# Changing a minibinder against an S-protein homolog

A phenylalanine on a loop is the most distinctive residue of this site on the S-protein homolog from Erythranthe guttata. In the starting model, a 63-residue minibinder surrounded that ring with side chains and laid its C-terminal tail along a nearby target strand.

Target sequence: MFSHTMSNKQLPQLCILLTIFLQATASEKRNCVFSSEITVHVVSNLPQNTPQVFLRCQSHDDDLGNHTLAPNQDFHWDFCSNINTLLFCHLVWNGKSASFDVFNYNWPDSRCPYGTCNWAALPDGIYQGFQCPPTPSTLIKQYSW

Starting binder: QVIIPLREFQSYASSKWIAAAVEEGLIERDGDTLYVEDELYEAILAEAEENRNQNRNKRHSIQ

Predicted structure:
Amino acid sequence: MFSHTMSNKQLPQLCILLTIFLQATASEKRNCVFSSEITVHVVSNLPQNTPQVFLRCQSHDDDLGNHTLAPNQDFHWDFCSNINTLLFCHLVWNGKSASFDVFNYNWPDSRCPYGTCNWAALPDGIYQGFQCPPTPSTLIKQYSW
Amino acid sequence: QVIIPLREFQSYASSKWIAAAVEEGLIERDGDTLYVEDELYEAILAEAEENRNQNRNKRHSIQ
């Protein structure tokens, strides 16, 4: 099964769906009945002819491990949020690094529309998309390397 | 019924859910104190535990 790209708003959008090829069972569905389901995406929008970006994301309770992303790869996960939920990532690319929060419970809902927080690494910094789905023209720079 | 501070209950349920539940009469709020029926409170705690278990089993995807 191919990975889906963000090409239109009708179906397999990052903001609404995941596990599309899953032979879905109830046990694999995130069950956030009393809380808010959040999905975080971290995408590499870095040039093909440069080293892949290193990525490590974690909360106080969970460490998602060490990964590298090729250009246009999308690292994502979901969780049920509560007042204590804080997730943060450390990225290293081309001799530069950035550490930043990717989800904070205290953020206004507009930062993560439809429960989806969209982050992108570009050559000049770290961007967040506030549209669902984000497009290059709607990304807003949040941090420099 | 369980009598619980709002801030403590927010560790188990979102602010959006709490507001809707108070509006609909599923739980009662008096200032910073909530009144929650025992069966509902147990269900909320059970979801919190199941969510912790699911985090151990499904962590992330790369696409």

All structures and binding outcomes here are a computational model's predictions, not observations. Each trial changed the parent, meaning the best design up to that point, and only an improvement replaced it.

## Trial 1: E50D and N51M

The variant with E50D and N51M was predicted to be a worse binder than the starting design, its parent. Both positions lay in the binder's third helix, where E50 had no steady target contact and N51 rested against target C80. The variant could not be placed reliably, so its contacts were unknown. Losing the small polar amide at 51 may have mattered, but neither change was tested alone.

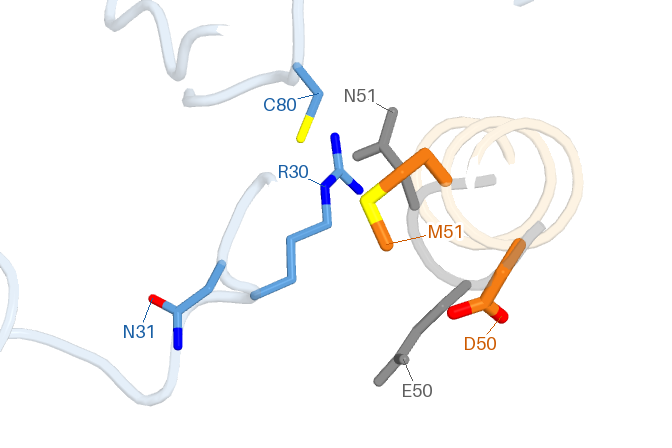
Binder changes N51M and E50D near target R30, N31 and C80, with old side chains gray, new ones orange and target residues blue. Here and below, any dashes link polar atoms that lie close in one sampled model; some don't hold up in repeat predictions, and the text doesn't count them.

## Trial 2: W17A and I44L

W17A with I44L was predicted to weaken binding. W17 in the second helix and I44 in the third had both leaned against the loop phenylalanine, target F34. No dependable complex emerged for the variant. Alanine removed nearly all of a large aromatic side chain, plausibly opening the pocket around F34, although leucine's different branching could also have contributed.

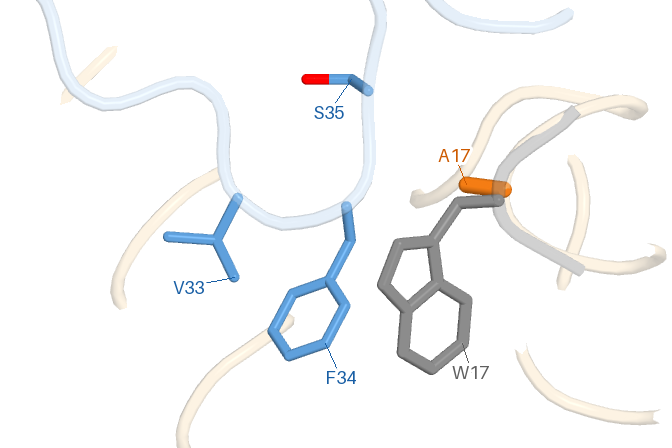
W17A beside target V33, F34 and S35.

## Trial 3: E47Q and N51S

Introduced together, E47Q and N51S impaired predicted binding. Binder E47, in the third helix, had lain along target C32, V33 and F34 and hydrogen-bonded to the backbone of the last two. The variant's placement was uncertain. A carboxylate accepts hydrogen bonds through both oxygens, which glutamine cannot fully mimic, and serine may have been too short to reach target C80. Either loss could have been responsible.

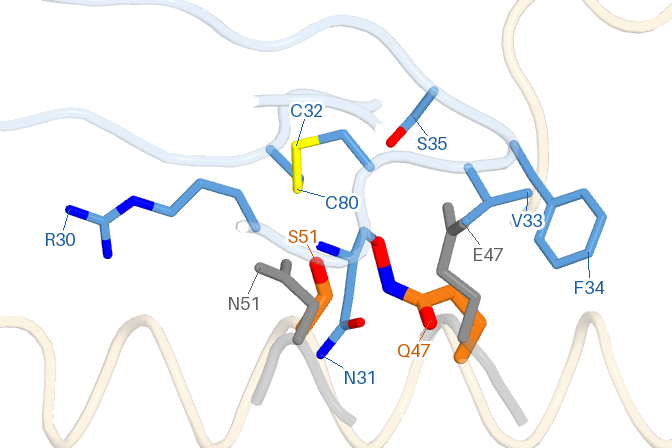
E47Q and N51S with target R30 through S35 and C80.

## Trial 4: S11Q and S61E

S11Q and S61E left the modelled hold on the target tighter, and both were carried forward. In the first helix, Q11 kept serine's backbone hydrogen bond to target N82 but lost the bond to target N84. In the tail, E61 preserved the backbone pairing with target H76 and added a side-chain hydrogen bond to it, a natural match between carboxylate and imidazole. Elsewhere, binder E47 gained a bond to target S35, and binder Q54 one to target R30. The benefit could not be assigned to either change alone.

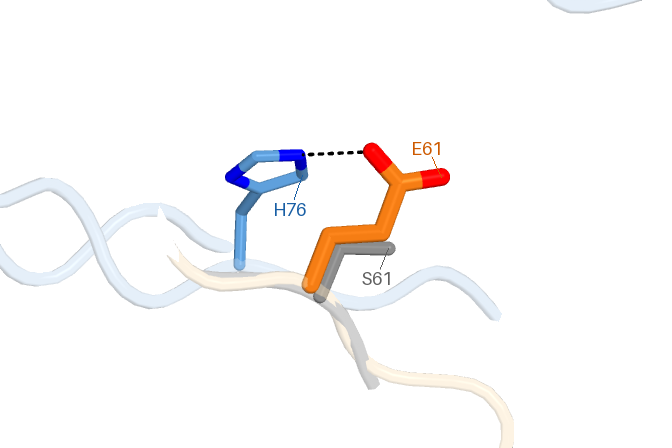
S61E beside target H76.

## Trial 5: N51Y and R56N

The variant with N51Y and R56N was predicted to be a far worse binder than the parent. Binder N51 had by now been hydrogen-bonding to target R30 and the backbone of target C80, while R56, further along the helix, only grazed target D62. The model found no trustworthy placement. Methionine, serine and tyrosine at 51 had each appeared in a weaker variant, suggesting that asparagine's size and polarity suited this spot, though each came with a second change.

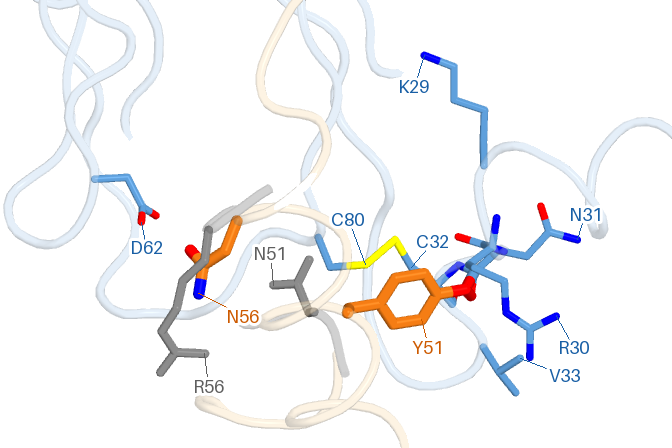
N51Y and R56N with target K29 through V33, D62 and C80.

## Trial 6: H60G

H60G was predicted to strengthen binding and joined the parent. In the loop before the binder's tail strand, histidine had pressed against target H67 and F75. Glycine merely brushed target F75, H76 and W77, but neighboring binder E61 gained a further backbone hydrogen bond to H76. Glycine's small size and flexibility probably let the tail settle better against the target strand.

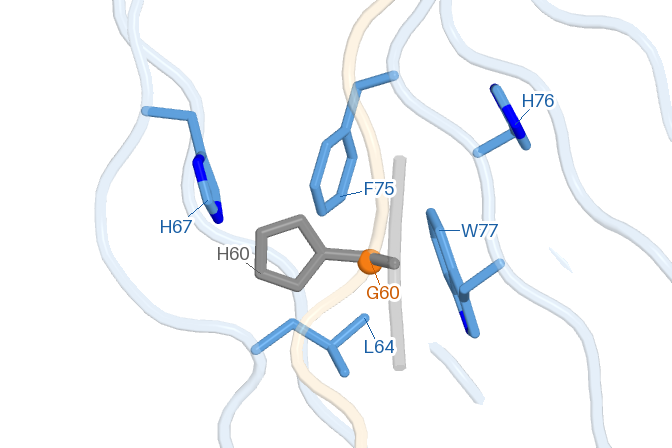
H60G with target L64, H67, F75, H76 and W77.

## Trial 7: S14A and R59D

Together, S14A and R59D had essentially no effect on predicted binding, and the parent stayed. Like serine, alanine at loop position 14 paired its backbone with target F34 and sat against target S35, so the hydroxyl appeared dispensable. R59, in the loop before the tail, had made only glancing contacts, which aspartate reduced to a touch on target L64. Binder E61 lost its extra backbone bond without an evident net cost.

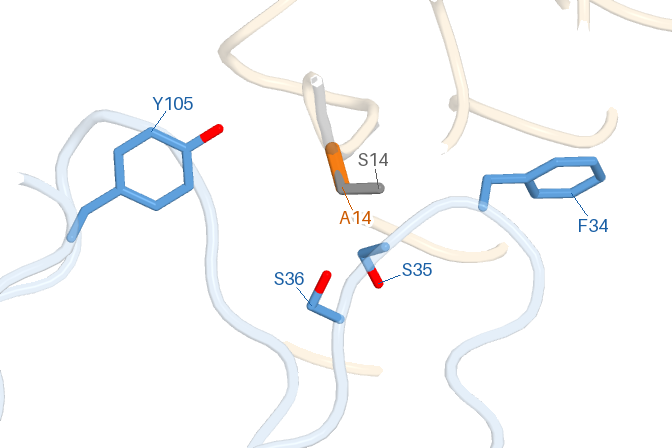
S14A with target F34, S35, S36 and Y105.

## Trial 8: Q10L and G60N

Q10L and G60N left the computed hold looser than the parent's. In the first helix, L10 retained glutamine's backbone bond and packing with target I83. N60 added hydrogen bonds to target H67 and the backbone of target L64, and leaned on target F75. However, binder E61 traded its extra backbone bond with target H76 for a side-chain one, binder S15 lost a bond to target Y105, and binder Q54 no longer rested against target R30. The result fitted a preference for glycine at 60, without excluding a cost from leucine.

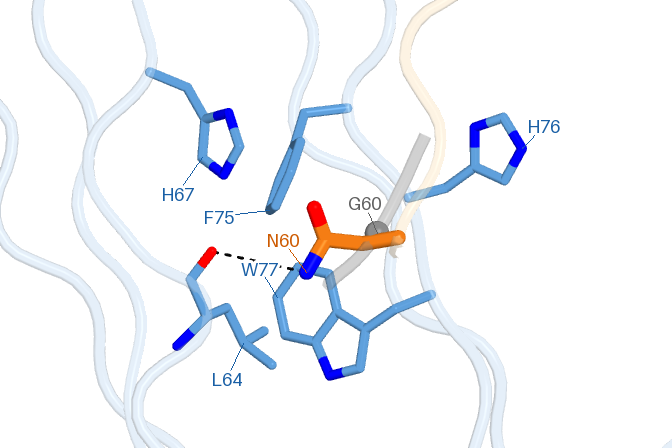
G60N with target L64, H67, F75, H76 and W77.

## Trial 9: Q11P and E47P

The variant with Q11P and E47P was predicted to be a much poorer binder, and its position on the target was unresolved. Q11 had contacted target N82 and I83, while E47 had bonded along the target's F34 loop. Proline lacks a backbone amide hydrogen and tends to disrupt helices, and both changes fell in helices. Distortion and loss of the carboxylate were both plausible causes.

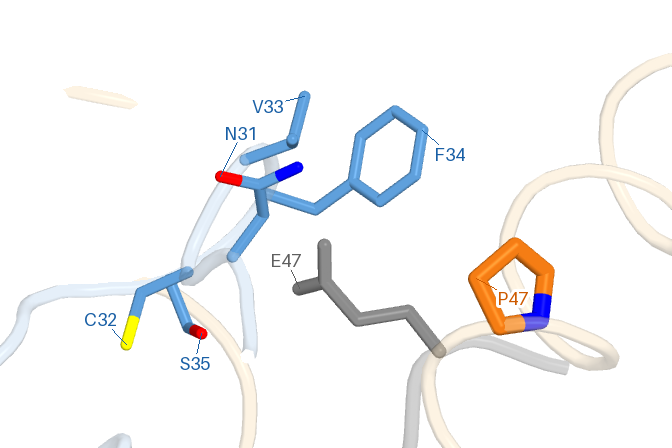
E47P near target N31 through S35, with the variant laid onto the earlier design's pose.

## Trial 10: A13I and Q63R

A13I with Q63R was predicted to weaken binding greatly. Loop residue I13 still met target F34, as alanine had. At the binder's C-terminus, R63 kept the backbone pairing with target D74 and added a salt bridge to it, but gave up glutamine's packing against target H76. The whole binder shifted, separating its Q54 and N55 from some of their contacts with target R30 and breaking the bond from its E47 to target S35. Branched isoleucine may have crowded F34, though arginine could also have driven the movement.

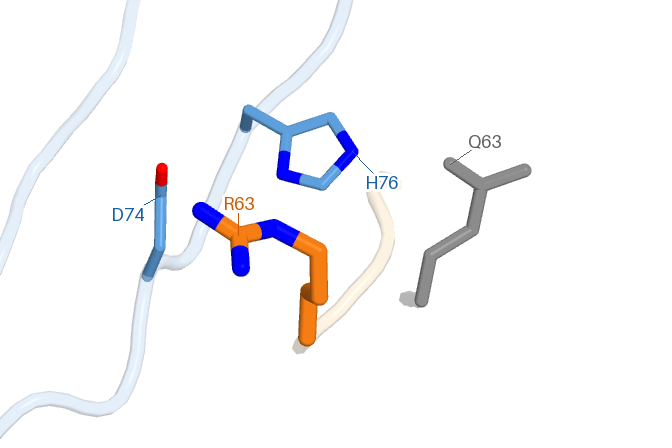
Q63R with target D74 and H76, with the old binder laid onto the new pose.

## Trial 11: R7K and S15E

Introducing R7K and S15E made no appreciable difference to predicted binding, so neither was kept. In the first helix, lysine skimmed target I83 just as arginine had. In the second, E15 lost serine's hydrogen bonds to target Y105, and binder E47 also lost its bond to target S35. These bonds were apparently not essential.

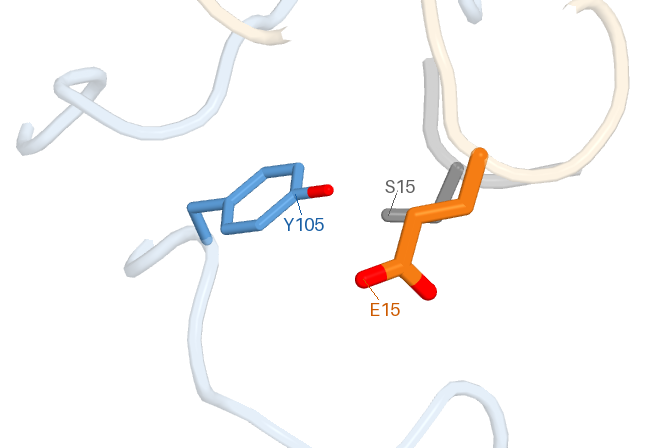
S15E beside target Y105.

## Trial 12: E47M

E47M left the predicted hold looser. Methionine still lay against target V33 and F34, but glutamate's hydrogen bonds to the loop and its contact with target C32 were gone. Binder L40 also lost its packing against F34, and binder Q54 its bond to target R30. This single change suggested that nonpolar contact could not replace a carboxylate facing backbone amides, consistent with the glutamine and proline variants.

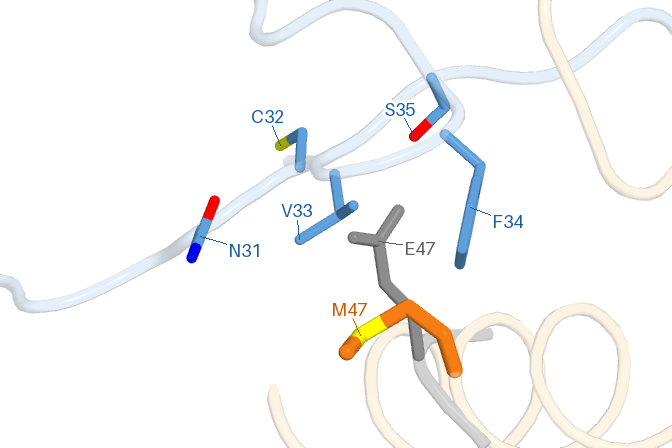
E47M with target N31 through S35.

## Trial 13: S14Q

The S14Q variant was a worse binder than the parent in the model. Glutamine retained the backbone bond to target F34 and the contact with target S35, and reached target S36 with a new hydrogen bond. Binder Q54 also gained a bond to the backbone of target K29. These gains did not explain the result. Since the alanine variant had been tolerated, the loop may simply have preferred a small residue.

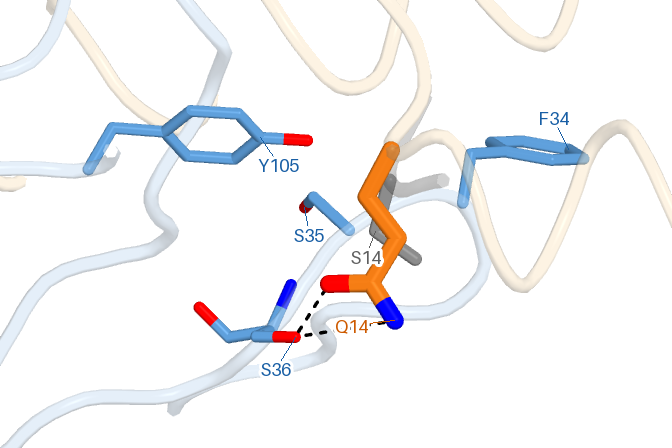
S14Q with target F34, S35, S36 and Y105.

## Trial 14: R7A and L40F

R7A with L40F was predicted to weaken binding. Alanine gave up only a faint contact with target I83. In the third helix, L40 had rested against target F34, whereas phenylalanine made no lasting target contact. Binder E47 also lost its contact with target C32 and its bonds to S35 and the F34 backbone. The larger ring may have disturbed the pocket, although its effect was not isolated.

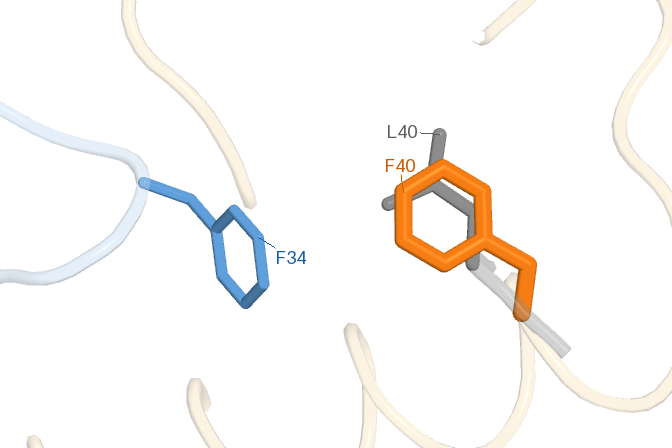
L40F near target F34.

## Trial 15: A43E and I44M

Introduced together, A43E and I44M improved predicted binding, and both entered the parent. In the third helix, alanine had scarcely reached target F34, but E43 lay against it, presumably using its methylene groups. M44 maintained isoleucine's contact with the ring, and binder R59 settled against target L64. The longer, flexible side chains may have enclosed F34 better, though their separate contributions were unknown.

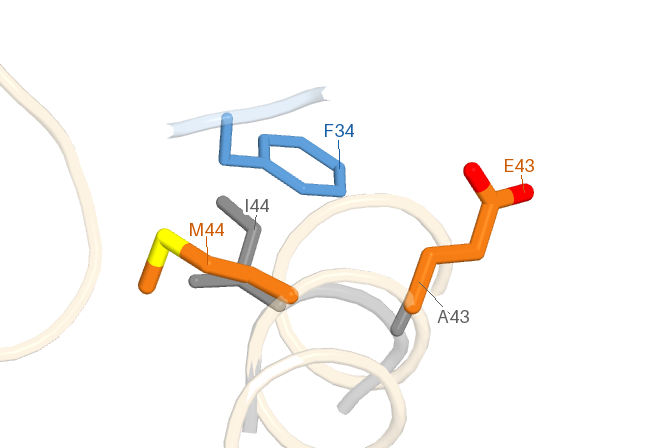
I44M and A43E around target F34.

## Trial 16: Q63M

Q63M left the modelled hold about as it was and was not kept. Like glutamine, methionine paired its backbone with target D74 and rested against target H76, while binder N51 gained a backbone bond to target R30. The terminal side-chain amide therefore seemed unnecessary.

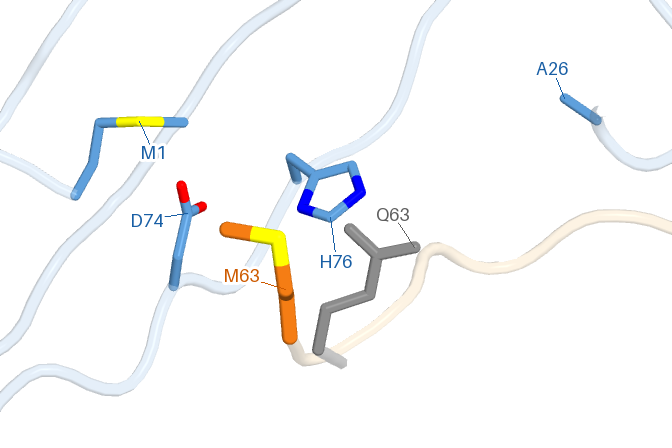
Q63M with target M1, A26, D74 and H76.

## Trial 17: P5S and L40V

The variant with P5S and L40V was predicted to be a better binder than the parent, and both changes were kept. Position 5, in the first strand, had no steady target contact before or after. V40 touched target F34 more lightly than leucine had, while binder E47 gained a hydrogen bond to the backbone of target S35. A smaller residue may have let the target loop sit closer, consistent with the phenylalanine result, but serine could have acted through the binder's fold.

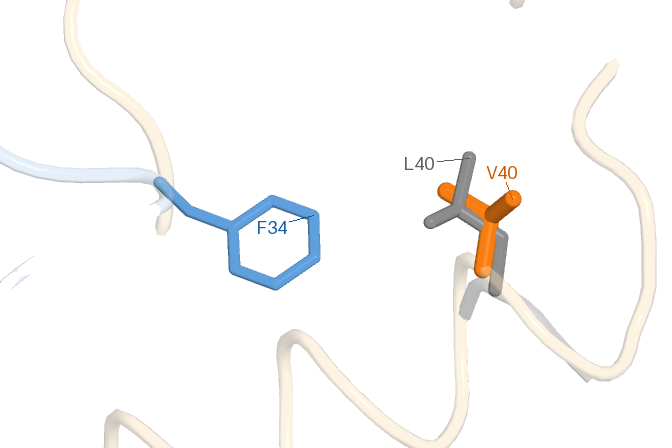
L40V near target F34.

## The resulting design

The best design carried P5S, S11Q, L40V, A43E, I44M, H60G and S61E. It was predicted to bind far better than the starting design, with a confidently modelled interface.

Final binder: QVIISLREFQQYASSKWIAAAVEEGLIERDGDTLYVEDEVYEEMLAEAEENRNQNRNKRGEIQ

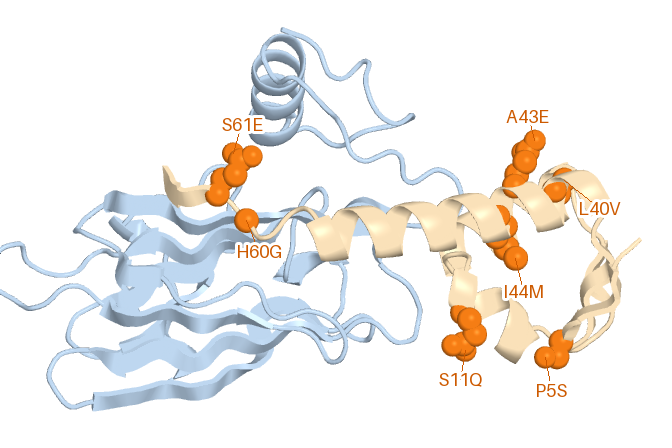
The whole final complex, with the target pale blue, the binder pale orange and the side chains that differ from the start as orange spheres.

## What this target wants from a binder

The predictions favored a fitted pocket around target F34, formed by binder A13, W17, E43 and M44, with a modest side chain at 40 and a small one at 14. They favored glutamate at 47 to bond with that loop's backbone, and asparagine at 51 between target R30 and C80, supported by binder Q54 and N55 at R30. Binder Q10 and Q11 met target I83 and N82, and binder K16 kept a salt bridge with target D109, a pairing that was never varied.

At the tail, the predictions favored glycine at 60 followed by backbone pairing with target H76 and D74, with glutamate at 61, the nonpolar I62 against target F75, and glutamine or methionine at 63.

They argued against prolines in the contacting helices, replacing E47 or N51, shrinking W17, and adding bulk at 13, 14, 40 or 60. Many of these preferences came from paired changes and remained tentative. New hydrogen bonds or salt bridges did not guarantee better predicted binding, especially when established contacts were lost elsewhere.